User: The target is the MTTase N-terminal domain of tRNA-2-methylthio-N(6)-dimethylallyladenosine synthase from Rickettsia typhi.

Target sequence: KKLYIKTYGCQMNVYDSVKIQDLLYPFGYESTEDIKEADIIILNTCHIREKAAEKTYSELGRIKKLQNTRKQEGLNPAIIVVAGCVAQAEGEVIFTRTPYVDIVVGPQSYYNLPELISKVVR

Starting nanobody, numbered sequentially along its chain: QLQLVESGGGLVQAGGSLRLSCTASGSRNNLGWFRQGPGKEREFVASISYINGSTYYVDSVKGRFTISRDNAKNTLYLQMNSLKSEDTAVYYCAALSPYIRGEVSHWGKGTRVTVSS

Predicted starting complex, target first:
Amino acid sequence: KKLYIKTYGCQMNVYDSVKIQDLLYPFGYESTEDIKEADIIILNTCHIREKAAEKTYSELGRIKKLQNTRKQEGLNPAIIVVAGCVAQAEGEVIFTRTPYVDIVVGPQSYYNLPELISKVVR
Amino acid sequence: QLQLVESGGGLVQAGGSLRLSCTASGSRNNLGWFRQGPGKEREFVASISYINGSTYYVDSVKGRFTISRDNAKNTLYLQMNSLKSEDTAVYYCAALSPYIRGEVSHWGKGTRVTVSS
Repeated sequence: KKLYIKTYGCQMNVYDSVKIQDLLYPFGYESTEDIKEADIIILNTCHIREKAAEKTYSELGRIKKLQNTRKQEGLNPAIIVVAGCVAQAEGEVIFTRTPYVDIVVGPQSYYNLPELISKVVR
Repeated sequence: QLQLVESGGGLVQAGGSLRLSCTASGSRNNLGWFRQGPGKEREFVASISYINGSTYYVDSVKGRFTISRDNAKNTLYLQMNSLKSEDTAVYYCAALSPYIRGEVSHWGKGTRVTVSS
């Protein structure tokens, strides 16, 4: 199983992305730099840059198009996770605006990710 | 701990109106109403976003039911107009999971609505 993380912004988010990789590795997720092969796509967001939420929604739009292409090719869709500061700041608005996002998780809840992913897979 | 307490259920004639209330102390979740009719599975009725107030309804209640929220009073409302016998159910206030799309994190105990012909 393949994990793609796009890390936005600061050095703190780089460390958090490494923590997320480490949390998911025992569950069979190996990192990939190729979003097209990912079984899980995580946007690890930073809310402080101007238009940070807008950039997140733009990237989610591109990911939705990727998922549509996968479906047309007979491939399984990836699980889509929005993590980080934009996830914390926007909260459940993300589910309203982008109803194809499966999981939203703020920085204090990353340790919950294995269980959250397990619930979505079921 | 989040607590959800419903009220306002009762017996009402078809075509009538009823307003349900739910006290949702301490909740910053999206809130919603679900219902379970006799012999049926629990189904989504309506939800309202905490942050921007957007509302969503199941098709069978659109135009008849209105969900609203008073954050100052920590109270969720469901105004039910033009009630039909099919609306007979136990209605549950629900707090939606902030983590997983569509999952309910907390349920109320329910309030019964009976619509007579």

Expert: All structures and outcomes here come from computed predictions, not from measurements.

User: What's the binding outcome of Asn29Tyr/Tyr56Ser/Ile100Tyr in the binder?

Expert: No meaningful shift is predicted. The binder cannot be placed reliably on the target with or without these mutations, so there are no contacts to compare. The starting design remains the incumbent.

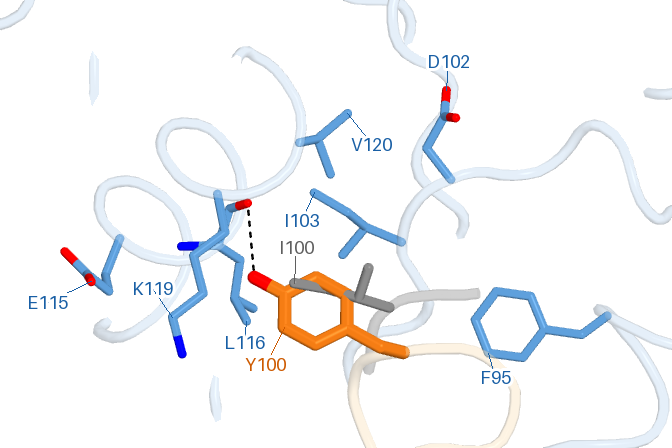
Binder mutation Ile100Tyr, old side chain gray and new orange, with target residues in blue, including Leu116, Lys119 and Val120. The close-ups each come from a single predicted structure, whose polar contacts are dashed; some don't hold up in repeat predictions, and the text doesn't count them.

User: After Asn30Tyr/Arg101Val/Glu103Asp, does the binder bind more or less avidly?

Expert: Apparently neither; predicted binding is equally poor. Adding a ring, removing a positive charge and shortening an acidic side chain still gives no dependable binding mode, so the incumbent stays.

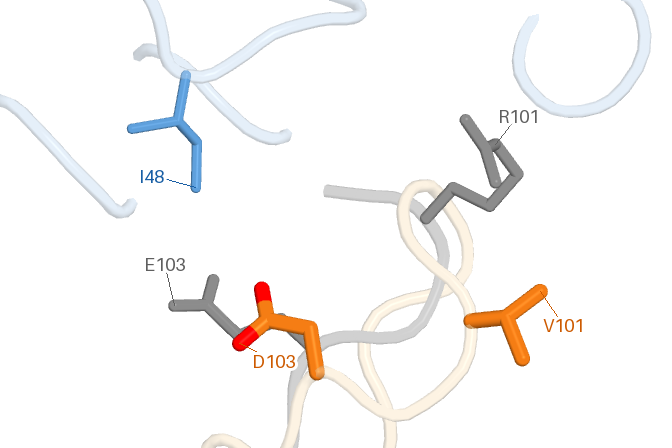
Arg101Val/Glu103Asp near target Ile48, with the old binder laid onto the new pose.

User: What is the net effect of Leu96Lys/Ser97Asn?

Expert: No net effect is predicted. This stretch of the binder's third loop becomes more polar, but the docking remains uncertain and neither mutation is kept.

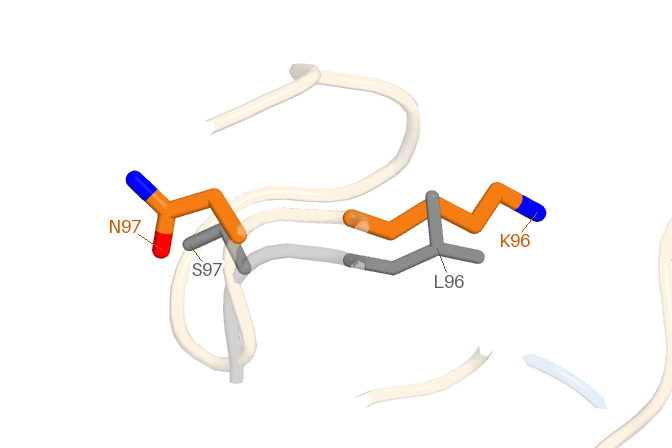
Leu96Lys/Ser97Asn, with no target residue close enough to draw.

User: What happens to binding with Ile51Ser?

Expert: Predicted binding increases. The previously unplaced binder now settles on the target, with its Ser51 hydrogen bonding to Glu92 on a target helix, partly through backbone. Serine offers a hydroxyl that isoleucine lacks, and a small polar group plausibly suits this acidic neighbour better than a branched hydrocarbon. This variant becomes the incumbent.

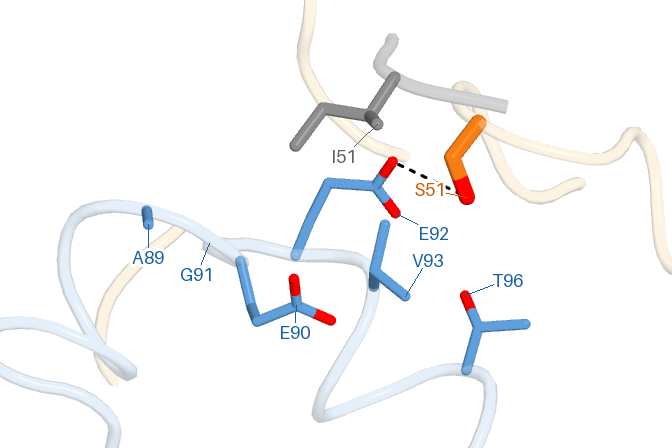
Ile51Ser beside target Glu92 and neighbours including Glu90, Val93 and Thr96.

User: If we swap in Tyr99Val/Arg101His, does the binder hold on any differently?

Expert: Yes, it is predicted to lose hold. In the incumbent, binder Tyr99 pairs backbones with target strand residue Val104 and rests against target Leu116. Binder Arg101 lies along the target's Phe95, Pro99, Val101 and Asp102, hydrogen bonds to the backbones of the last three, and forms a salt bridge with Asp102.

The variant has no reliable placement. Valine offers less packing surface, and histidine lacks arginine's reach and dependable charge, but either or both could be responsible. The incumbent stays.

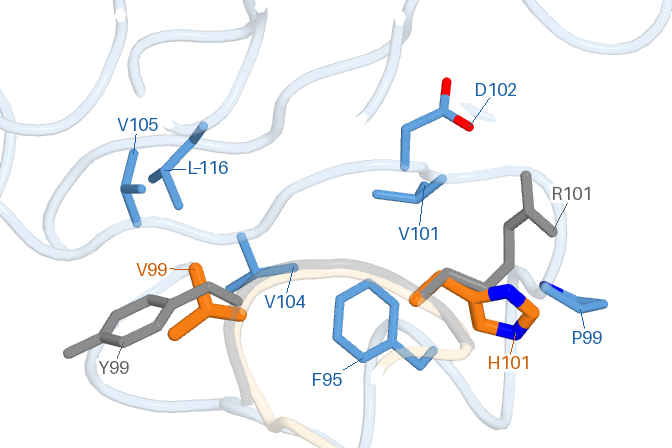
Tyr99Val/Arg101His with target residues including Phe95, Asp102, Val104 and Leu116.

User: Is binding diminished in the Tyr50Lys/Ser51Met variant?

Expert: Yes, predicted binding is diminished. Binder Tyr50 only grazes target Glu92, while Ser51 hydrogen bonds to it; with both replaced, the docking becomes uncertain. Trading the small hydroxyl for a long nonpolar chain may be the cause, though this step doesn't isolate it. Neither mutation is kept.

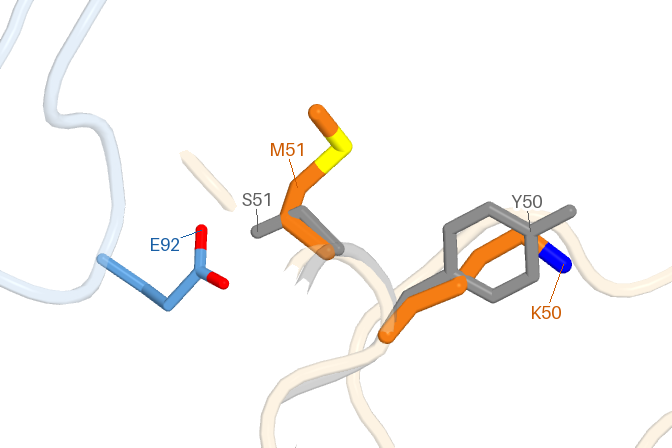
Tyr50Lys/Ser51Met near target Glu92, with the old binder laid onto the new pose.

User: What's the binding outcome of Asn29Tyr/Glu103Tyr?

Expert: A predicted improvement. Binder Glu103 forms a salt bridge with target Lys119, whereas Tyr103 lies against that lysine, whose long hydrocarbon stem can suit an aromatic ring. Binder position 29 makes no lasting contact either way. Elsewhere, binder Asn30 gains a hydrogen bond to target Glu92 as Ser51 loses its backbone bond there. The credit can't be divided, and both mutations enter the incumbent.

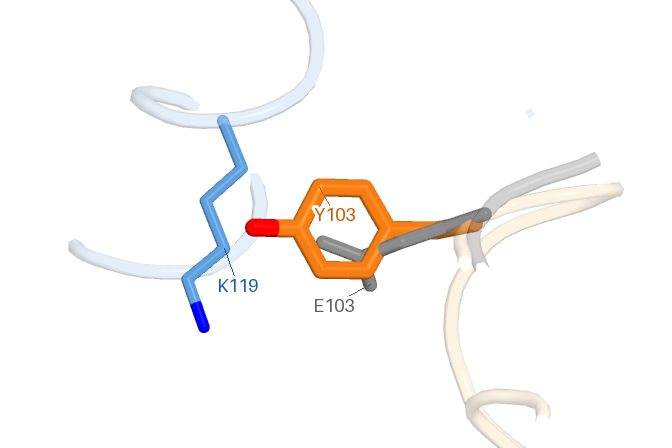
Glu103Tyr beside target Lys119.

User: After Asn30Asp/Ser51Ile/Asn52Ser, does it bind more or less avidly?

Expert: Far less avidly, the prediction suggests. Binder Asn30 hydrogen bonds to target Glu92, while Ser51 and Asn52 make no steady contact; the variant has no dependable binding mode. Asp30 could repel the glutamate, and restoring Ile51 undoes an earlier gain, so both are suspects. The incumbent stands.

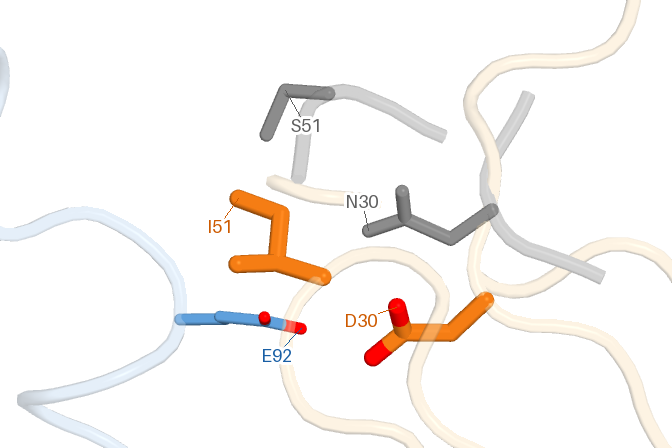
Asn30Asp/Ser51Ile near target Glu92.

User: What is the net effect of altering the incumbent with Asn52Gly/Tyr103Glu/Ser105Asp?

Expert: A large net loss in predicted binding. Of these binder residues, only Tyr103 steadily touches the target, at Lys119, and afterwards the binder can't be placed reliably. Losing the ring may matter, as may glycine's flexibility. Simply offering the lysine acidic partners seems insufficient, and the incumbent stays.

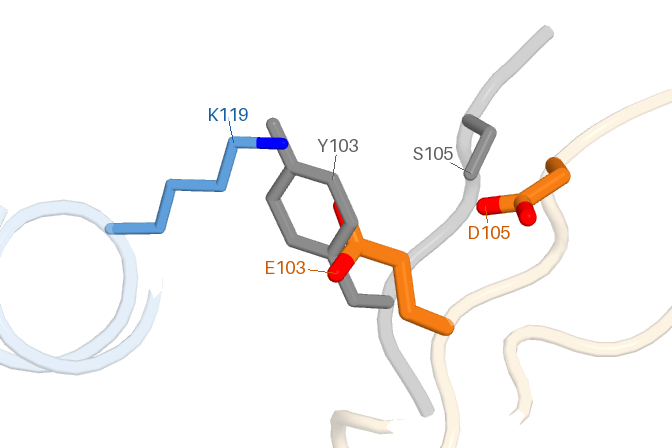
Tyr103Glu/Ser105Asp near target Lys119.

User: What happens to binding if I introduce Arg28Thr/Asn52Ser/Ser105Asp?

Expert: Binding is predicted to increase. None of the old side chains makes steady contact, and neither does Thr28. Binder Ser52 now brushes target Glu92, and binder Asp105 just reaches target Lys119, but such faint contacts don't explain the gain. All three join the incumbent. Ser52 and Asp105 each appear in an earlier losing step, so a poor combination needn't condemn every member.

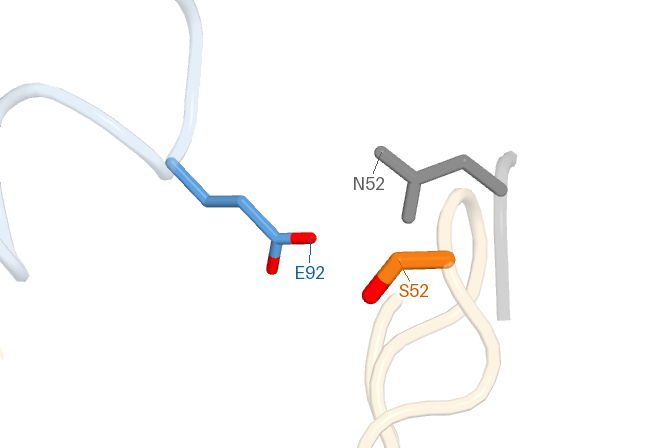
Asn52Ser near target Glu92.

User: With Asn30His swapped in, does the binder hold on any differently?

Expert: Yes, its predicted hold weakens. Like Asn30, binder His30 hydrogen bonds to target Glu92. It also presses against that residue, and binder Ser52 gains hydrogen bonds to it. The contacts therefore don't explain the loss: a busier interface isn't necessarily a better one. The incumbent keeps Asn30.

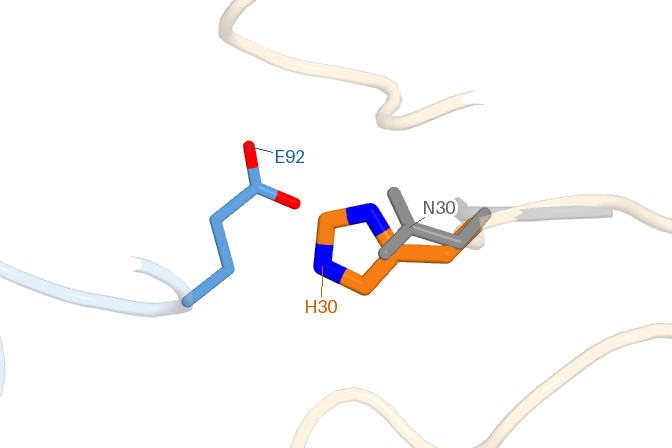
Asn30His beside target Glu92.

User: Is binding diminished in the Asn30Lys/Ser49Ile/Tyr50Met variant?

Expert: No; it is predicted to be enhanced. Binder Asn30 and Ser49 both hydrogen bond to target Glu92. Their replacements both nestle against it, and Lys30 adds a salt bridge. Binder position 50 has no steady contact before or after, and Ser51 loses a hydrogen bond to the same glutamate. Charge pairing with nonpolar packing may outweigh the lost bonds, though no single mutation is isolated. This becomes the incumbent.

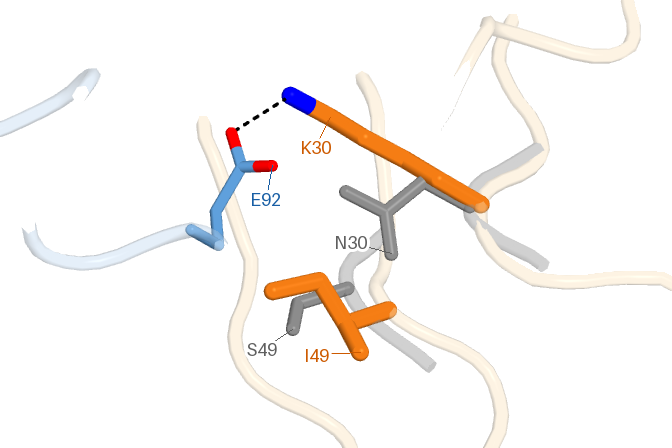
Asn30Lys/Ser49Ile beside target Glu92.

User: What's the binding outcome of Ser54Ile/Leu96Tyr?

Expert: No meaningful shift is predicted. Neither binder position steadily engages the target, before or after. Elsewhere, binder Tyr29 settles against target Glu92 and binder Asp105 forms a salt bridge with target Lys119, while binder Lys30 loses its bridge to Glu92. These changes may cancel out, and the incumbent stays.

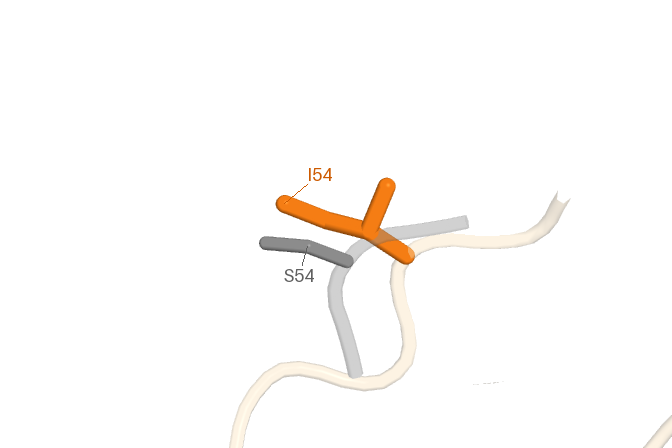
Ser54Ile, with no target residue close enough to draw.

User: After Ile49Gly, does it bind more or less avidly?

Expert: Slightly less avidly, by the prediction. Binder Ile49 leans on target Glu92, and glycine, having no side chain, gives up that contact. Binder Tyr29 gains packing and Ser52 a hydrogen bond with the glutamate, perhaps softening the loss. Ile49 is retained.

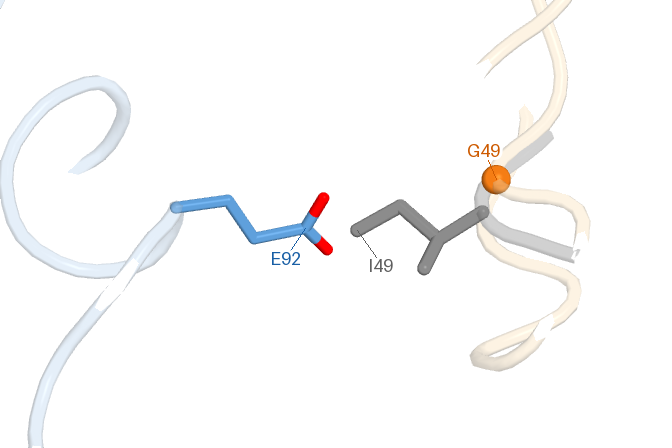
Ile49Gly near target Glu92.

User: Which design is best overall?

Expert: The incumbent, carrying Arg28Thr/Asn29Tyr/Asn30Lys/Ser49Ile/Tyr50Met/Ile51Ser/Asn52Ser/Glu103Tyr/Ser105Asp. It is predicted to bind far better than the start, with moderate confidence in the modelled interface.

Its sequence: QLQLVESGGGLVQAGGSLRLSCTASGSTYKLGWFRQGPGKEREFVASIIMSSGSTYYVDSVKGRFTISRDNAKNTLYLQMNSLKSEDTAVYYCAALSPYIRGYVDHWGKGTRVTVSS

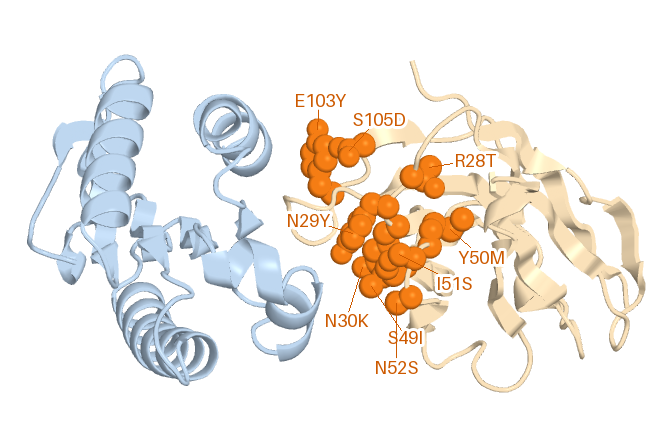
The whole final complex, target pale blue and binder pale orange, with side chains that differ from the start as orange spheres.

User: What does this target want from a binder?

Expert: The predictions favor keeping the binder's original Tyr99, Ile100 and Arg101. Tyr99 pairs backbones with target Val104 and touches Leu116, while hydrophobic Ile100 covers the target's helical Leu116, Lys119 and Val120. Long, positive Arg101 lies against target Phe95 and Pro99, bonds to the loop backbone and pairs with Asp102. Nearby, the better designs set an aromatic Tyr103 against target Lys119.

Around target Glu92, they favor a hydrogen-bonding Tyr29, a positive Lys30 and a nonpolar Ile49 on the binder. Serine over isoleucine at binder position 51 is the only gain traced to a single mutation, although it makes no steady contact in the final model.

The predictions argue against histidine at binder position 30 and, mildly, glycine at 49. Less certainly, because the evidence comes from combined mutations, they disfavor aspartate at 30, methionine at 51, glycine at 52, a return to glutamate at 103, and replacing Tyr99 and Arg101 with shorter side chains.